# Reshaping a nanobody against Tim21

A tryptophan, flanked along its strand by an arginine and an aspartate, marks this site on rosid Tim21, a subunit of the mitochondrial inner membrane import translocase. All structures and binding effects here are model predictions rather than experimental findings.

Target: MFVAGYKIFNKALKRVQDDAQVRMRVGYPITGYGQESRNRAARQRIPNRIWHDEEGVEHVEVNFYIRGPHGAGKVFAEMFNDQADKQWKYTYLIVQIQAPSQAQLILESYLPSYNAAN

Starting nanobody: EVQLVESGGGLVRAGGSLRLSCAASLRTSDFEKAIIGWFRQDPGKEREFVAAILVQFGIISYPDSVKGRFTISKDNARNAVYLQMNNLKPEDTAVYYCAVNDAPVRRRGGYSYWGQGTQVTVSS

The predicted pose of the binder on its target:
């Protein structure tokens, strides 16, 4: 996992671990891992994609699983490095609870609401 | 190249309803990862944001001017997005465009591909 991918994974996991609604659904502590596998090393690899948009802004997408004492789910996150302040900000952070019952939690979201150059 | 085709525009009296359709020439996997938006524009004015959906997760955004009156929805089987417009007002008169933000290109730079538009006219 590249340095940016691991950084974004850690940011997303911390935000998820601190979320009251996620804690209520899966319990605490919450662990994160990259893949469903019997191999521990394979579980630690976090699927990610890194790209730069047309304006040169770096984007990182990660997805991973979480597990707590009472449940489990899957996390989908995308962040970008805002050129104005050099801070990582979410496009979205979503937790799909898979157990004990299915739910989708939208922890962070931002959709483009302005017209860009055509 | 992505092609977008809007349909469903027309003339309606104030208080009426219309349903716009946007068909996208995307592979289903690309459609699922896309953000699809609706915008509207009168001649000589800037385009105004109307609605957007991140298809994969069903995340939706509206400006206050249409919230509660307009509903965006999707049909993954048809690679289509719809805009249900209720309680229409004369100020909703505009050309309505659908647009796509293709995830590999620019989520933060806005929308890369645009349809040709469909006219909506609301008479008082």
């Amino acid at each position: 996992m590249f340095v940016a991918g691991y950084k974004i994974f850690n940011k997303a996991l911390k935000r998820v671990q601190d979320d009251a609604q996620v804690r209520m659904r899966v319990g605490y502590p919450i662990t994160g891992y990259g893949q469903e596998s019997r191999n521990r090393a394979a579980r630690q690899r976090i699927p990610n994609r890194i790209w730069h948009d047309e304006e040169g802004v770096e984007h990182v997408e990660v997805n991973f699983y979480i597990r707590g004492p009472h449940g489990a789910g899957k996390v989908f996150a995308e962040m970008f490095n805002d050129q104005a302040d050099k801070q990582w900000k979410y496009t979205y952070l979503i937790v799909q609870i898979q157990a004990p019952s299915q739910a989708q939690l939208i922890l962070e979201s931002y959709l483009p609401s302005y017209n860009a150059a055509n | 190249e992505v092609q977008l085709v809007e349909s469903g525009g027309g003339l309606v009296r104030a208080g009426g309803s219309l349903r716009l359709s946007c068909a996208a020439s995307l592979r289903t996997s690309d459609f699922e990862k896309a953000i699809i938006g609706w915008f509207r524009q009168d001649p000589g004015k800037e385009r105004e944001f109307v609605a957007a959906i991140l298809v994969q997760f069903g995340i939706i955004s509206y400006p206050d001017s249409v919230k509660g009156r307009f509903t965006i929805s999707k049909d993954n089987a048809r690679n289509a997005v719809y805009l249900q417009m209720n309680n229409l007002k004369p100020e909703d008169t505009a050309v309505y465009y659908c647009a796509v933000n293709d995830a590999p290109v620019r989520r933060r730079g806005g929308y890369s591909y645009w349809g040709q538009g469909t006219q909506v006219t609301v008479s008082s």

Numbering is sequential along each chain. Each mutant is made from, and compared with, the baseline: the best design so far.

## 1. I60V

Binder I60, in CDR2, only grazes target L111. The calculation is indifferent to valine here, so the baseline stays. V60 brushes target S109 and L111, while binder I59 loses its packing on L111. Position 60 seems peripheral.

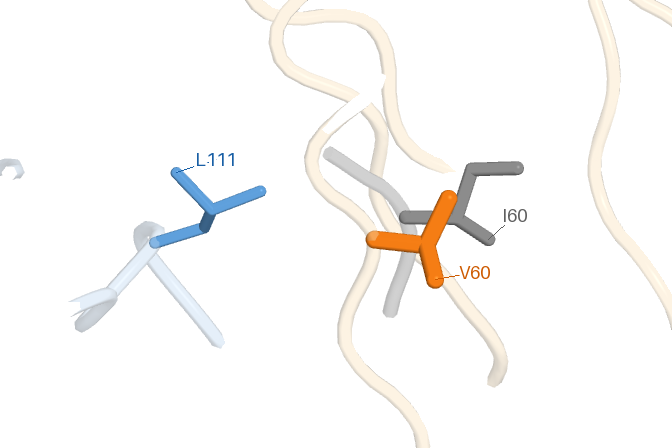
I60V beside target L111, with the old side chain gray, the new one orange and target residues blue. These views use one predicted model apiece and draw its polar contacts as dashes; the text follows the consensus of the predictions, so the two can differ.

## 2. I59V + A103D

I59 packs against target I94, I106 and L111, while A103 in CDR3 skims target W51. The pair is disfavored by the calculation and dropped. No reliable pose emerges, so contacts cannot show which replacement is responsible.

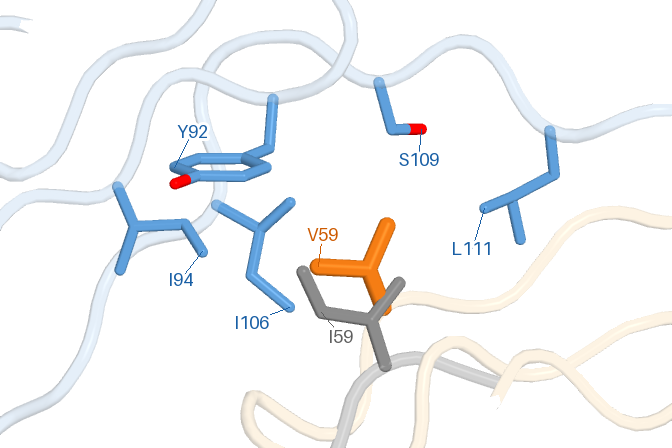
I59V near target I94, I106 and L111.

## 3. A103Y + V105R

A103 hardly reaches target W51, and V105 rests against target E54. This mutant is predicted to stabilize the complex and becomes the baseline. Y103 hydrogen-bonds to target R49 and E61, and R105 forms a salt bridge with E54. Both plausibly help by giving charged residues polar partners.

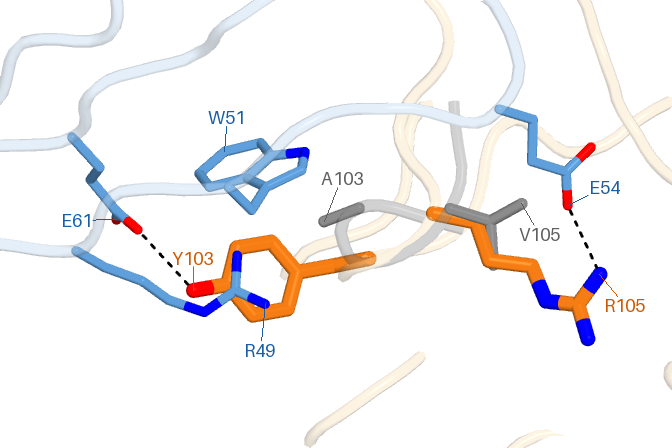
A103Y + V105R with target R49, W51, E54 and E61.

## 4. I35L + Y103K + G109D

I35 in CDR1 packs on target P112, Y103 bonds to target R49 and E61, and G109 grazes target E55, Y114 and A116. The calculation disfavors the combination, which is discarded. The pose shifts, L35 meets Y114, and K103 finds no steady partner. D109 approaches E55 and binder R105 approaches R49, so like-charge repulsion may add to the lost bonds.

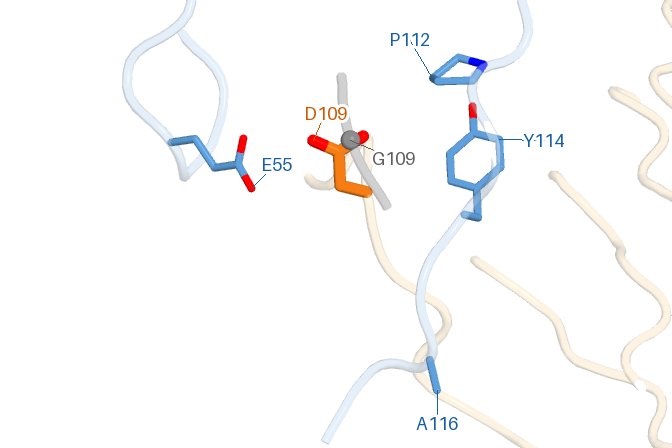
G109D near target E55, Y114 and A116.

## 5. R107K

Binder R107 lightly touches target D53 and P112. Predicted stability is essentially unchanged, and arginine stays. K107 skims target D53, E54 and E55, apparently offering the same loosely held positive charge.

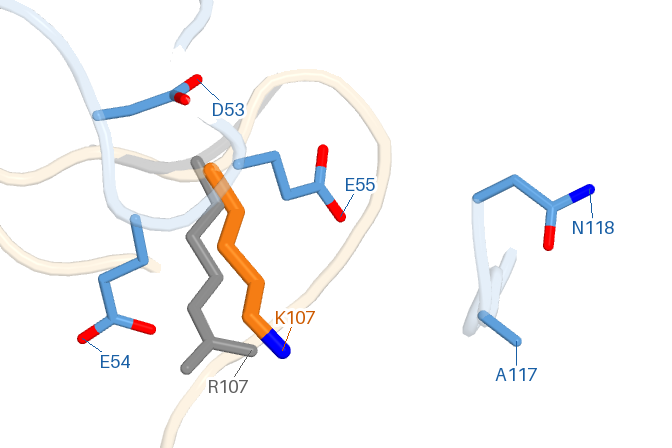
R107K beside target D53, E54 and E55.

## 6. I59W + R106H

I59 lies against target I94 and L111, while R106 brushes target W51 and D53. These replacements are predicted to destabilize the complex greatly, and neither is kept. The pose becomes uncertain. Tryptophan may be too bulky here, though histidine's weaker charge could also matter.

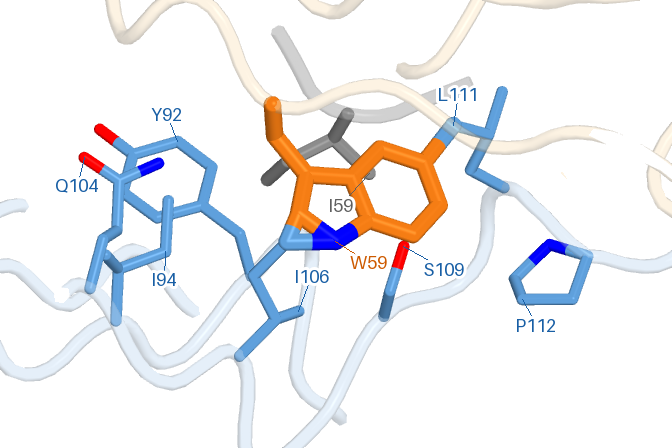
I59W among target I94, I106 and L111.

## 7. I59V + P104E + G109Y

I59 contacts target I94 and L111, the backbone of P104 bonds to target W51, and G109 skims target E55, Y114 and A116. The calculation favors this mutant, making it the baseline. V59 packs on target I106, E104 forms a salt bridge with target R49, and binder Y103 gains packing on target E61. Y109 makes only glancing contacts.

The new charge pair is a plausible source of the gain, although nothing isolates it. Valine is evidently acceptable at 59 here, which casts suspicion on A103D in mutant 2.

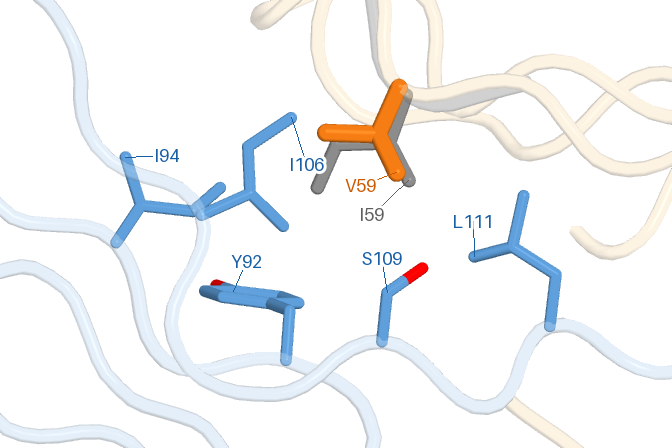
I59V with target I94, I106 and L111.

## 8. F57V + Y109P

F57 in CDR2 packs against target F76, Y92 and I94, with a backbone bond to target Q104. Y109 grazes target E55, P112 and Y114. The result is strongly disfavored by the calculation and set aside. In a shifted pose, V57 retains only F76 and P109 has no steady contact. Valine probably cannot span the hydrophobic patch, and proline may distort CDR3.

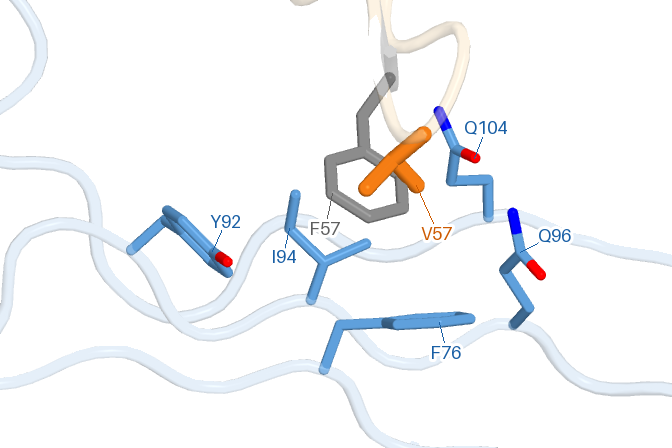
F57V facing target F76, Y92 and I94.

## 9. R106S + R107A

R106 now packs on target W51 and forms a salt bridge with target E78, while R107 hovers near target D53, E54 and E55. A less stable complex is predicted, so both arginines remain. S106 makes a backbone bond to D53 and A107 packs on target Y110, but binder Y103 loses target E61. Removing positive charge beside an acidic surface is a likely cost.

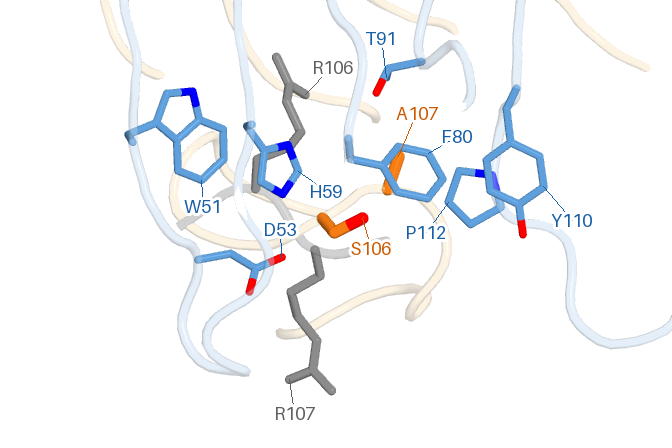
R106S + R107A with target W51, D53 and Y110.

## 10. F57L

F57 covers target F76, Y92 and I94 and bonds to target Q104. Leucine is predicted to destabilize the complex severely and is rejected. No dependable pose remains. This single replacement suggests that hydrophobicity alone is insufficient: the patch seems to need a broad, flat ring.

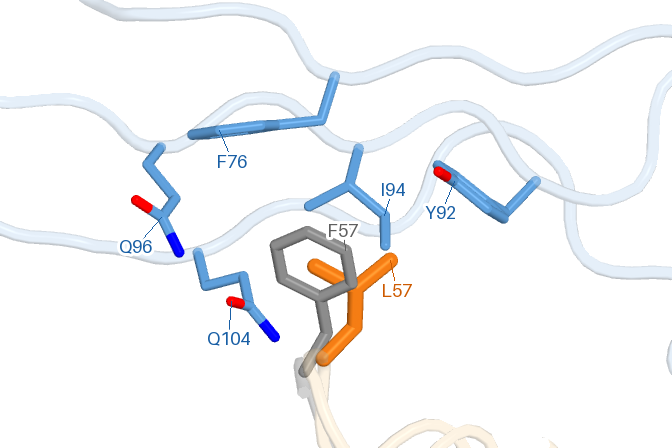
F57L laid onto the baseline pose near target F76, Y92 and I94.

## 11. Y103V + R108T

Y103 packs against target R49 and E61 and hydrogen-bonds to the latter, while R108 leans on target F80. The calculation disfavors this pair, leaving the baseline intact. V103 has no steady partner, T108 packs on target T91, and binder R106 loses its salt bridge to target E78. Valine lacks tyrosine's reach and hydroxyl, which may explain part of the loss.

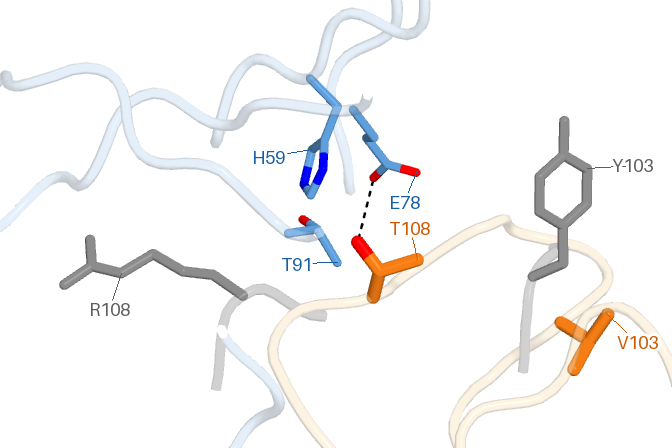
R108T + Y103V near target H59, E78 and T91, with the old binder laid onto the new pose.

## 12. L54G + F57T

L54 packs on target Y92 and L111, and F57 on target F76, Y92 and I94. A large destabilization is predicted, and the mutant is dropped. Its placement is unreliable, plausibly because both replacements strip hydrophobic surface from CDR2.

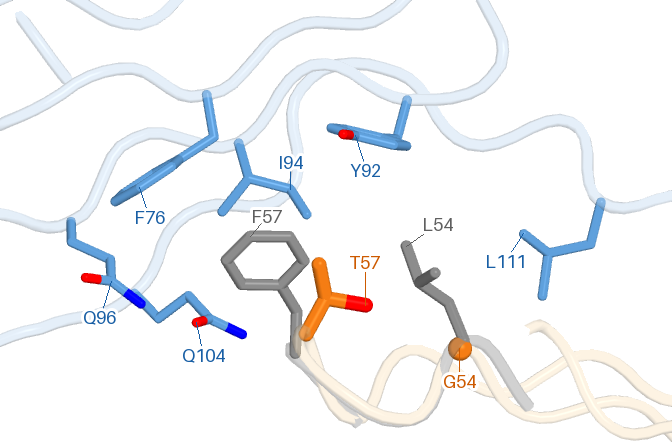
L54G + F57T laid onto the baseline pose beside target F76, Y92, I94 and L111.

## 13. I35E + N101S + Y111P

All three binder residues meet target P112: I35 packs on it, N101 grazes it, and Y111 both packs on it and bonds to its backbone. The trio is heavily disfavored by the calculation and discarded. The pose shifts, bringing all three replacements against target L111, and E35 bonds to target S109 and nearby backbone. These contacts apparently cannot offset losing P112, along with binder L54's packing on L111 and R106's on target W51.

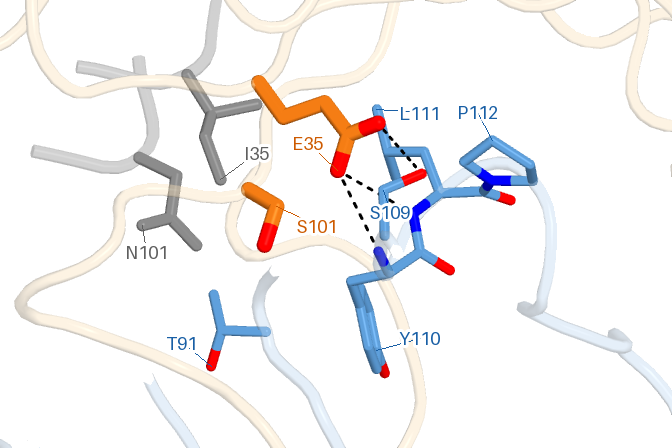
I35E + N101S with target S109, Y110, L111 and P112.

## 14. R108A

Binder R108 rests on target F80. Alanine is predicted to stabilize the complex, and this mutant becomes the baseline. A108 packs on target V57 and F80 and makes a backbone bond to target D53. Neighboring binder Y109 now packs on V57 and hydrogen-bonds to target D82 and the backbone of Q83. The smaller side chain probably lets CDR3 settle closer.

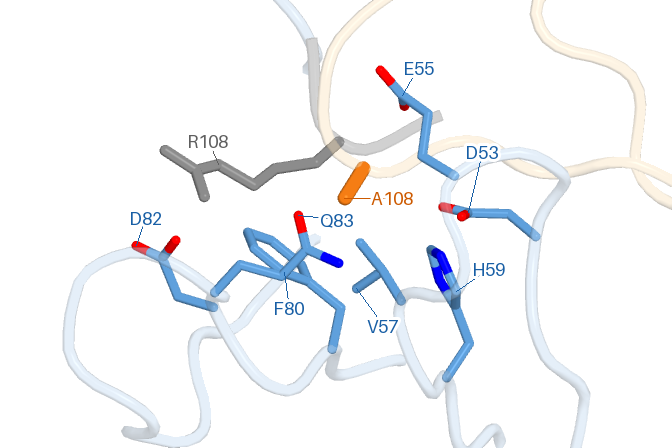
R108A among target D53, V57, F80, D82 and Q83.

## 15. A108I + Y111D

A108 contacts target D53, V57 and F80, while Y111 holds target P112. The calculation strongly disfavors the pair, so neither carries forward. No trustworthy pose results. Isoleucine may crowd the loop, and aspartate offers no ring to pack against proline.

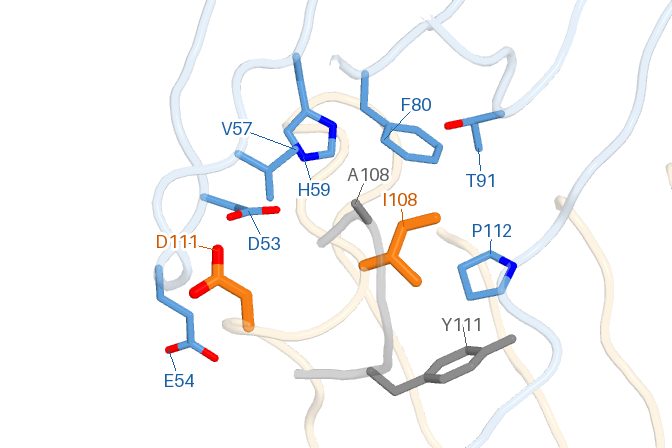
A108I + Y111D laid onto the baseline pose near target D53, V57, F80 and P112.

## 16. F57E + R106H + G110I

F57 packs on target F76, Y92, I94 and Q104. R106 makes backbone bonds to target W51 and H59 and a salt bridge with target E78, while G110 skims target P112 and Y114. Together the replacements are predicted to destabilize the complex sharply, and the baseline stands. The pose is unresolved. Placing a charge against the hydrophobic patch could be enough, though the other replacements may contribute.

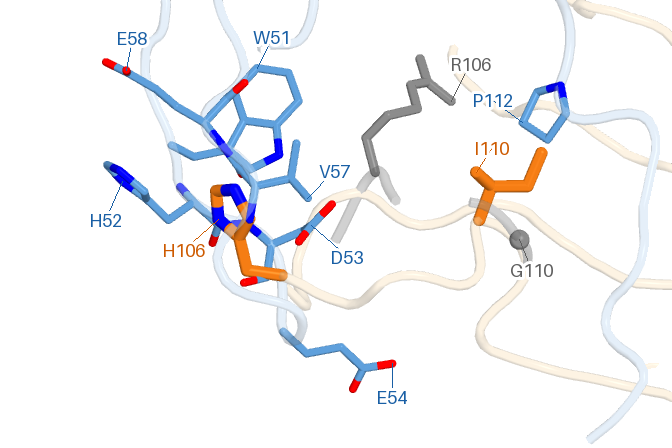
R106H + G110I laid onto the baseline pose near target W51, D53 and P112.

## The resulting design

Mutant 14 is the best overall, carrying I59V, A103Y, P104E, V105R, R108A and G109Y. The calculation favors it far above the start and places it confidently.

Final nanobody: EVQLVESGGGLVRAGGSLRLSCAASLRTSDFEKAIIGWFRQDPGKEREFVAAILVQFGVISYPDSVKGRFTISKDNARNAVYLQMNNLKPEDTAVYYCAVNDYERRRAYGYSYWGQGTQVTVSS

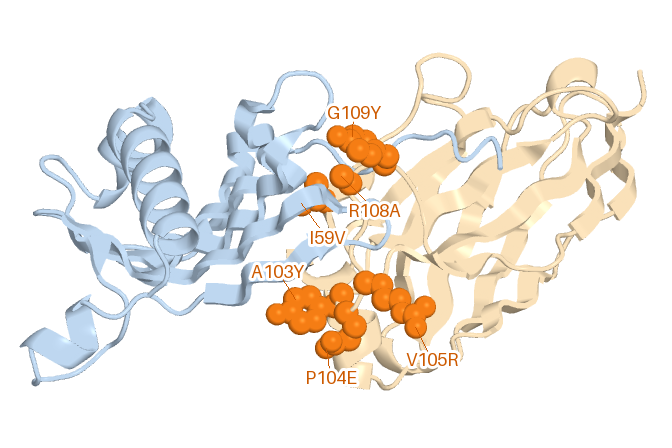
The final complex, with Tim21 pale blue, the nanobody pale orange and the replaced side chains as orange spheres.

## What Tim21 wants from a binder

The predictions favor a hydrophobic CDR2, with phenylalanine at 57 against target F76, Y92 and I94, leucine at 54 against target Y92 and L111, and valine or isoleucine at 59. Binder I35 and Y111 cover target P112.

In CDR3, they favor tyrosine at 103 for target R49 and E61, glutamate at 104 for R49, and arginines at 106 and 107 for target E78 and E55. Alanine at 108 fits against target V57 and F80, with tyrosine at 109 reaching target D82. Only the preferences at 57 and 108 rest on single replacements; the rest are inferred from combinations and contacts.

The predictions argue against losing the rings at 57, 103 or 111, adding bulk at 59 or 108, removing the charge at 106, and placing acidic side chains beside target E55.